The binder covers a surface of the aminoglycoside phosphotransferase from a Flavobacteriales bacterium where a helix runs beside a sheet, presenting hydrophobic side chains among charged ones.

Target sequence: MNKPQTLRSLIDAWFRKQGFRQLRFKGPTERITTHHMDHTLVYKLHNRPDHDTFYKEATGGSLIVFEVSTQDGAVRYDGYCPLLLFGIWERKLSFKADAGKLAPYRKEGFEMEQQFLALLERHSSGQT

Starting design, a helical minibinder of 63 residues: SDEEILRKIEALRVKVETDPAATIKELVEMANAIGPLVRETPDLEVARQFHNLKKKLMERAEQ

The predicted pose of the binder on its target:
Amino acid sequence: MNKPQTLRSLIDAWFRKQGFRQLRFKGPTERITTHHMDHTLVYKLHNRPDHDTFYKEATGGSLIVFEVSTQDGAVRYDGYCPLLLFGIWERKLSFKADAGKLAPYRKEGFEMEQQFLALLERHSSGQT
Amino acid sequence: SDEEILRKIEALRVKVETDPAATIKELVEMANAIGPLVRETPDLEVARQFHNLKKKLMERAEQ
């Protein structure tokens, strides 16, 4: 008799398949660097209590981030594309309302979130 | 409560769609206040509606 796939194992497998890494925090924040067209791009991510952080580099050196908790057998998450701490994006951000969360509006991040949310919704439906 | 979070999401979605004077910075700051609440709930409808809101913000920011 097969054991039911745990929700956490499903999520870990999905992130791995999509090429995400899990961030290990040594303090309240960590810096992630990417490179695009001879520029070093730096992002600062915050450690969120009871959540694990998954990240992936995307087009243009952008970063897709998911902060996920599987406590109590359910999923709590937020998905976003962070703004740059340093690099090309800080200059472009001065043209737009430069909130620390403008990055969640990137198409690649929204497409990944759509897939992740659909995965969760399918799992929830299969359990009822 | 999840109902209060959904009301906040709906109110902001309406503002994004109907208030041309609101700046992207203002709208994103309002969404950033909701994100921590969404991060802490397991209700997938809340997560779906917040995802839809972020999509509307992206569409407006690209105009």

All structures here are computed models, and the binding outcomes drawn from them are predictions rather than measurements. Each step makes substitutions in the parent sequence, the best binder so far, and is judged against it.

## Step 1

Does the K25P, E40Q, L44I, R48N variant lose or gain affinity relative to the parent sequence?

Prediction: It loses much affinity, and the parent stays.

In the parent, R48 on helix 3 forms a salt bridge with target E121, L44 rests against target L120 and E121, and E40 makes a backbone hydrogen bond to target R76. The variant cannot be placed reliably. Asparagine removes a charge and proline may disturb helix 2, but their effects cannot be separated.

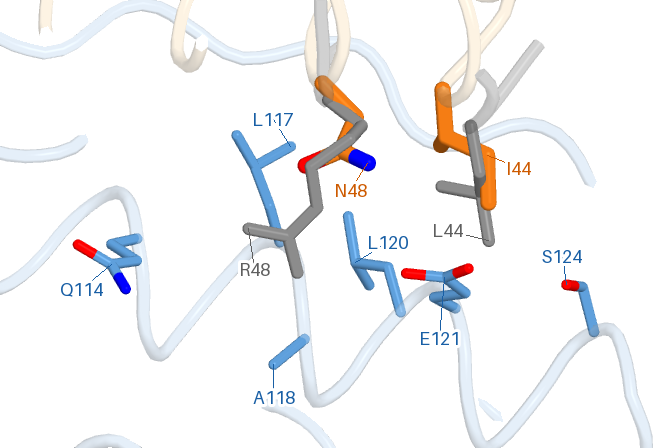
L44I and R48N are shown near target L117, L120 and E121, with old side chains gray, new ones orange and target residues blue. Here and below, any dashes link polar atoms that lie close in one sampled model; only those that persist from model to model count as bonds in the text.

## Step 2

For binding, is F50L with K54R an improvement or a regression?

Prediction: A large regression, so neither is kept.

Binder F50 only grazes target D78, whereas K54 pairs with target D78 and E113 and hydrogen-bonds to the backbone of G79. No dependable complex emerges. Arginine retains the charge, so its bulkier tip or the loss of the phenyl ring may be responsible.

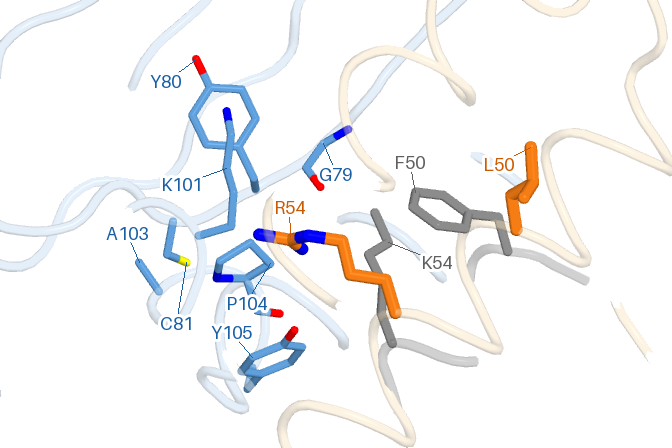
K54R and F50L are overlaid on the earlier pose near target G79, Y80 and C81.

## Step 3

What is the verdict on E29K with K55E?

Prediction: Beneficial, and this becomes the parent sequence.

Binder position 29 has no steady target contact before or after. E55 settles against target F110, which lysine only brushed, and binder M58 gains contact with target L102. Closer packing along helix 3 may explain the gain, although neither substitution is tested alone.

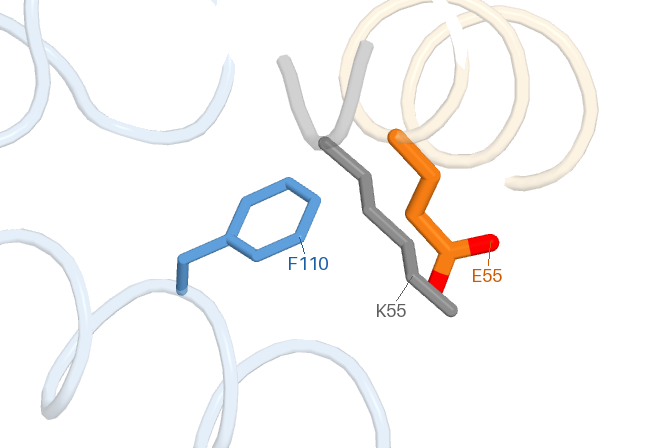
K55E is shown beside target F110.

## Step 4

Would you expect R39Y, R48V, F50W and M58V to help the binder engage the target?

Prediction: No, they should greatly hinder engagement, and they are dropped.

The parent's R39 and R48 form salt bridges with target D78 and E121, while F50 meets target A97 and M58 meets target L102 and F110. The variant has no trustworthy placement, plausibly because neither tyrosine nor valine can supply a positive charge.

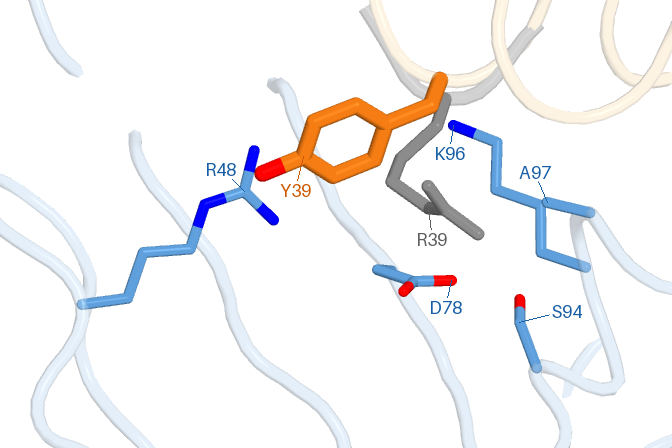
R39Y is overlaid on the earlier pose near target R48, D78 and A97.

## Step 5

What affinity change is expected from P42V, A47I, R48S and H51L?

Prediction: A large decrease, leaving the parent in place.

Binder P42 sits in a loop against target A74 and R76, A47 skims target Y77, and R48 and H51 both reach target Q114 and L117. Modelling finds no convincing arrangement afterward. Serine is probably too short to replace arginine, and leucine lacks histidine's polar atoms.

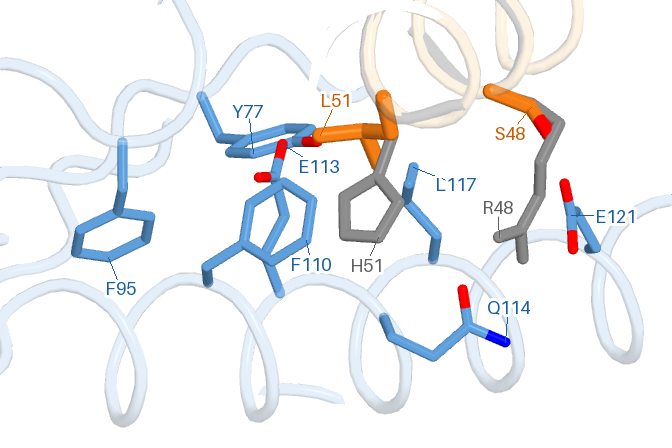
H51L and R48S are overlaid on the earlier pose near target F110, E113, Q114, L117 and E121.

## Step 6

What do E55K and A61E do to the interaction?

Prediction: They tighten it, and both are carried forward.

Binder A61 had no steady partner, but E61, near the end of helix 3, forms a salt bridge with target R106. The binder shifts, moving M58 from target L102 to R106. Restored K55 lies against target F110 just as glutamate did, so the new charge pair is the likelier cause.

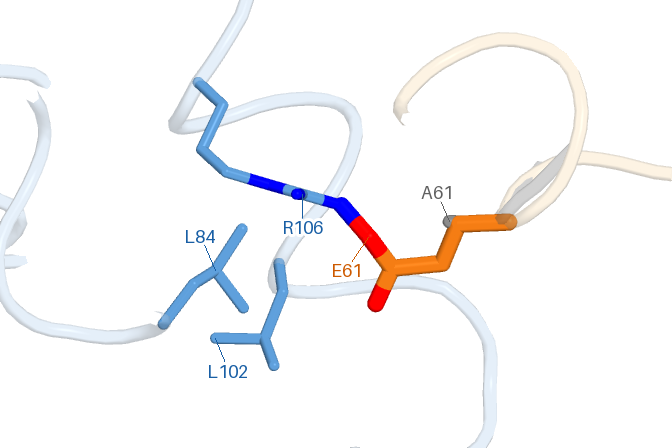
A61E is shown near target L102 and R106, with the old binder laid onto the new pose.

## Step 7

Does the R39F, R48K variant lose or gain affinity?

Prediction: It loses a great deal and is set aside.

Binder R39 touched several target residues and paired with target E67, while phenylalanine keeps only contact with target D78. K48 preserves the salt bridge to target E121 but loses target Q114 and L117. The binder moves, and its H51 also loses a hydrogen bond to Q114. Charge alone may not replace arginine's broad hydrogen-bonding tip.

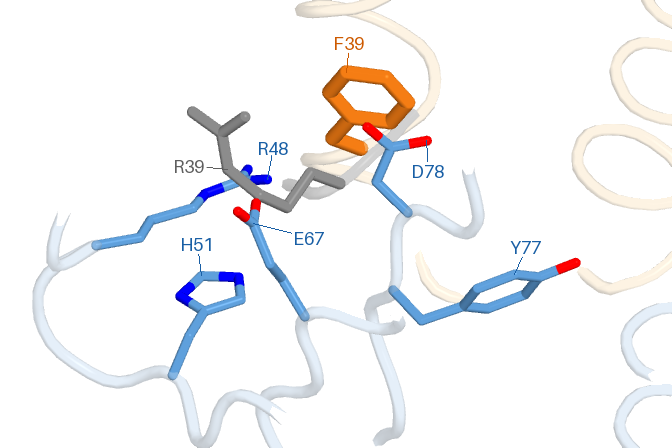
R39F is shown among target R48, H51, E67, Y77 and D78.

## Step 8

Is T41S with H51N an improvement or a regression in binding?

Prediction: A severe regression, so the parent stands.

Binder loop position 41 grazes target V75 and R76 either way. H51 nestled among target F110, E113, Q114 and L117, but asparagine keeps only the E113 hydrogen bond and L117 contact. The pose changes, and binder R48 loses its bond to Q114. The smaller amide probably fills this site less well than the ring.

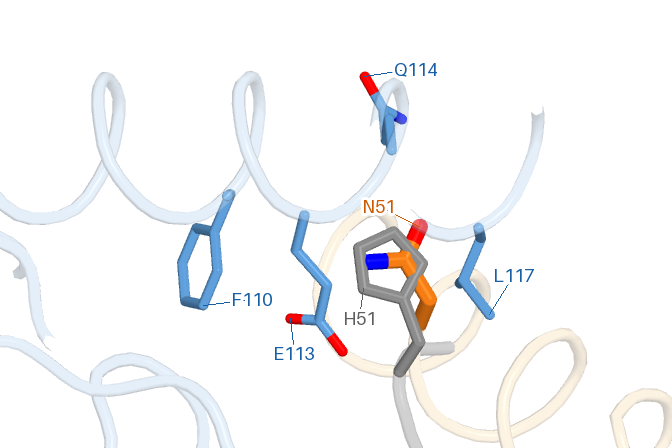
H51N is shown with target F110, E113, Q114 and L117.

## Step 9

What is the verdict on R48M with H51K?

Prediction: Strongly detrimental, and neither is retained.

Binder M48 still touches target L117 but loses the polar links to Q114 and E121. K51 lies against target F110 and Q114 without histidine's hydrogen bonds. The repositioned binder gains contacts with target A99, apparently too little to compensate.

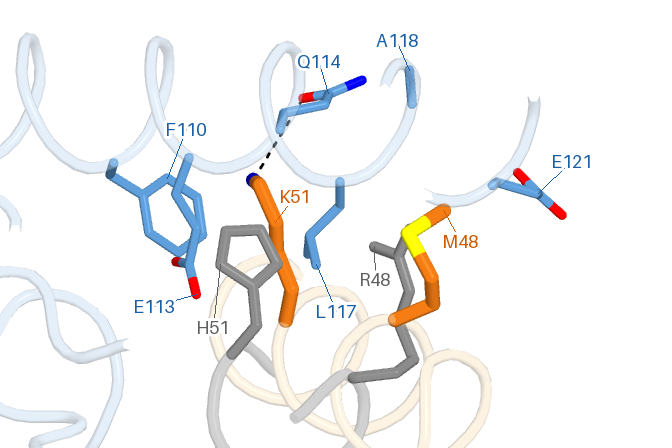
H51K and R48M are shown along target F110, E113, Q114, L117 and E121.

## Step 10

Should E40M and F50W help the binder engage the target?

Prediction: No, they should hinder engagement, and the parent remains.

Binder position 40 brushes target H51 and R76 with either side chain, and W50 gains a hydrogen bond to target D78. These contacts do not explain the decline.

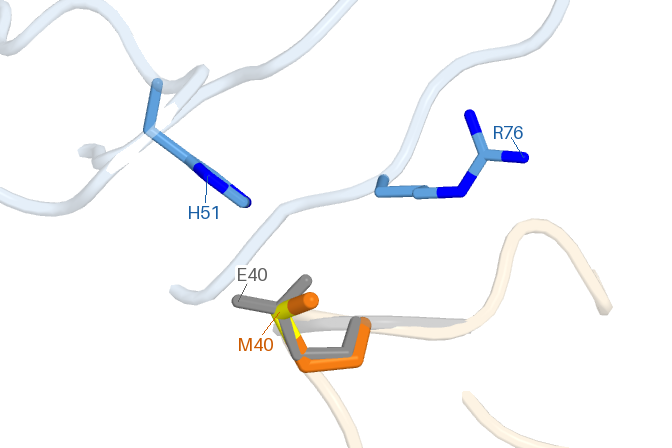
E40M is shown near target H51 and R76.

## Step 11

How is affinity expected to change with R39W and R48L?

Prediction: A steep decrease, so both are discarded.

The binder's arginines paired with target E67 and E121. Their hydrophobic replacements cannot form salt bridges, which may be why no reliable complex is found.

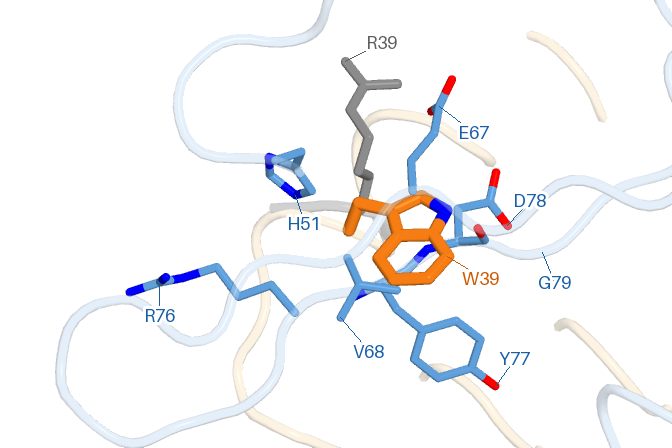
R39W is overlaid on the earlier pose near target E67, Y77 and D78.

## Step 12

What do F50R and E61I do to the interaction?

Prediction: They loosen it greatly and are not kept.

Isoleucine cannot reproduce binder E61's salt bridge with target R106. Binder F50 made only glancing contact with target D78, but its ring might support the binder's own fold. With the variant's placement uncertain, either could be the cause.

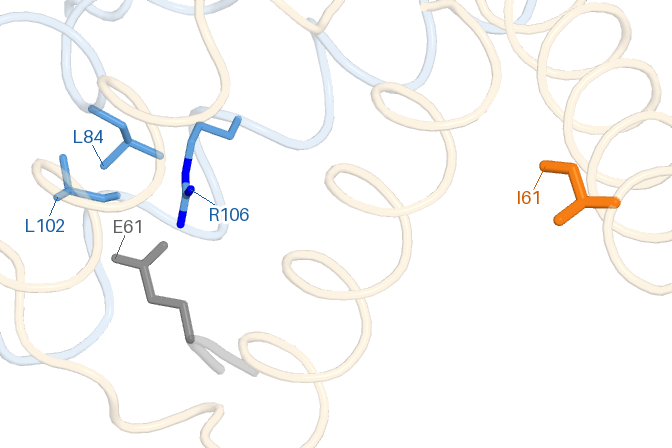
E61I is overlaid on the earlier pose near target L84, L102 and R106.

## Step 13

Does the G35V, R39A, R48E, M58R variant lose or gain affinity?

Prediction: It loses heavily, and the parent is unchanged.

Binder G35 skimmed target D78, and M58 rested on target R106 and F110. No credible pose results. Alanine removes R39's charge, while E48 would face target E121 and R58 would approach target R106, so repulsion may contribute.

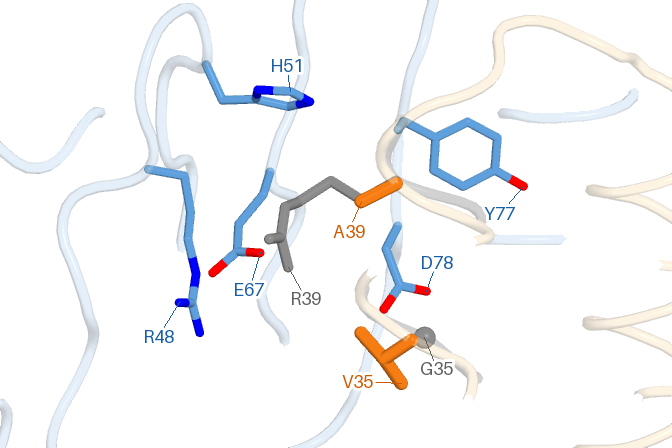
R39A and G35V are overlaid on the earlier pose near target E67, Y77 and D78.

## Step 14

For binding, are E10D, P20K, P36E and A47K together an improvement or a regression?

Prediction: An improvement, and all four enter the parent sequence.

Binder positions 10, 20 and 36 make no steady target contact. K47 lies against target Y77 as alanine did, the pose shifts, and binder M58 leaves target R106. The contacts do not account for the gain, though removing a proline from helix 2 might help the binder's shape.

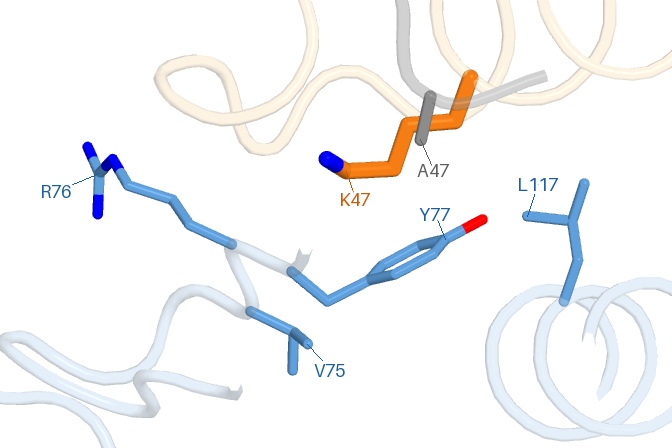
A47K is shown near target V75, R76, Y77 and L117.

## Step 15

What is the verdict on K54E with E59Y?

Prediction: Highly detrimental, so the parent stays.

Binder K54 leaned on target F110 and paired with E113, whereas binder E59 had no steady partner. The variant cannot be positioned with confidence. Placing one glutamate opposite another is the likeliest problem.

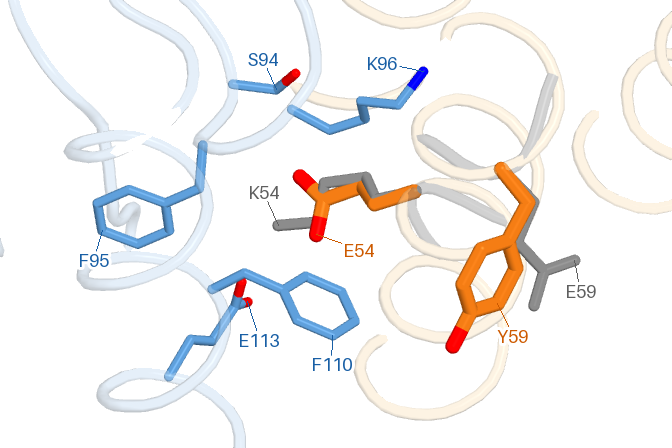
K54E and E59Y are overlaid on the earlier pose near target F95, F110 and E113.

## Step 16

Would you expect H51A and L57Y to help engagement?

Prediction: No, they should hinder it severely, and both are dropped.

Binder A51 touches only target E113, giving up histidine's hydrogen bonds and its contacts with target F110, Q114 and L117. The binder shifts and its K55 leaves F110. Binder position 57 stays off the interface, which points toward the missing histidine.

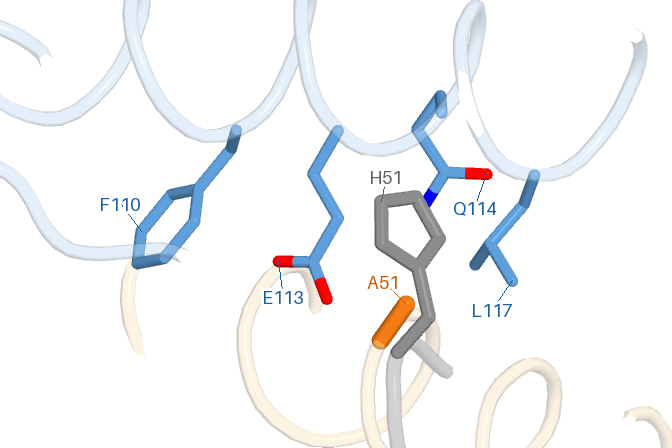
H51A is shown with target F110, E113, Q114 and L117.

## Step 17

What affinity change is expected from R48Q with K55Y?

Prediction: A decrease, so neither is adopted.

Binder Q48 merely brushes target L117, without arginine's bonds to Q114 and E121. Y55 maintains contact with target F110, but the pose moves and binder R39 loses its salt bridge to target D78. The lost charge pairs are a plausible cause.

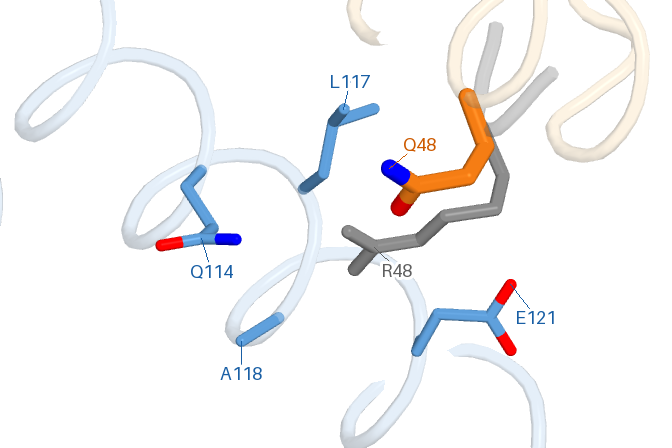
R48Q is shown near target Q114, L117 and E121.

## Step 18

What do V28I, E40Q, K47Q and M58L do to the interaction?

Prediction: They loosen it greatly, and the parent is retained.

Binder position 28 moves from target A97 to A99, and position 58 trades target K107 and F110 for L102. Q40 keeps the backbone hydrogen bond to target R76 but loses a salt bridge with target R48. Q47 stays on target Y77 and adds a hydrogen bond to the V75 backbone. The losses at binder positions 40 and 58 may outweigh that addition.

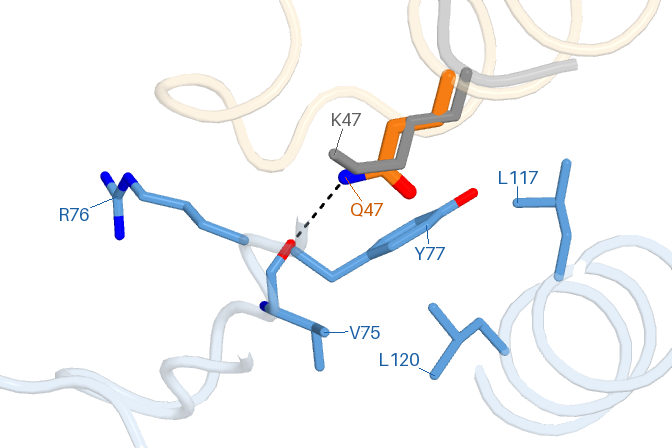
K47Q is shown near target V75, R76 and Y77.

## The resulting design

The best design comes from step 14 and carries E10D, P20K, E29K, P36E, A47K and A61E. It is predicted to bind far better than the start, with a confidently modelled interface.

Final sequence: SDEEILRKIDALRVKVETDKAATIKELVKMANAIGELVRETPDLEVKRQFHNLKKKLMEREEQ

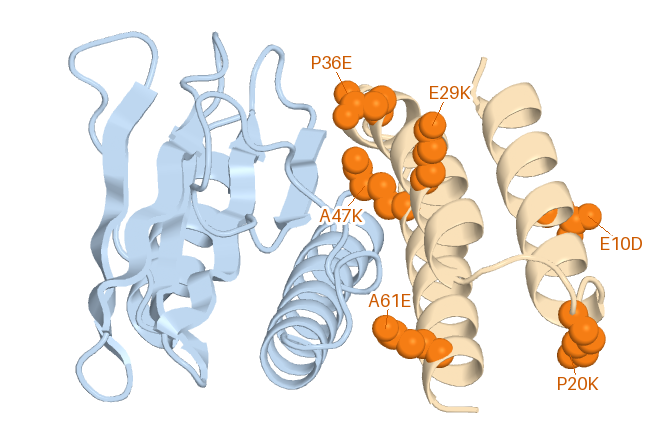
The whole final complex is shown with the target pale blue, the binder pale orange and side chains that differ from the start as orange spheres.

## What this target wants

Because substitutions always came in groups, individual roles are inferred. The predictions favor a binder whose third helix combines packing with polar bonds: arginine at 48 for target Q114, L117 and E121, histidine at 51 among target F110, E113, Q114 and L117, lysine at 54 for target E113, and glutamate at 61 for target R106.

Around these, the favored binder keeps R39 near target D78 or E67, E40 near target R48 and R76, P42 against target A74, and hydrophobic L44 and M58 against target L120 and F110 respectively. Binder position 55 accommodates lysine or glutamate, and position 47 alanine or lysine.

The predictions argue against replacing binder R39, R48, H51 or K54, even with similar residues, and against reversing the charge of a salt-bridge partner. Binder F50 is also worth keeping despite its slight contact, since every variant that replaces it is predicted to bind less well.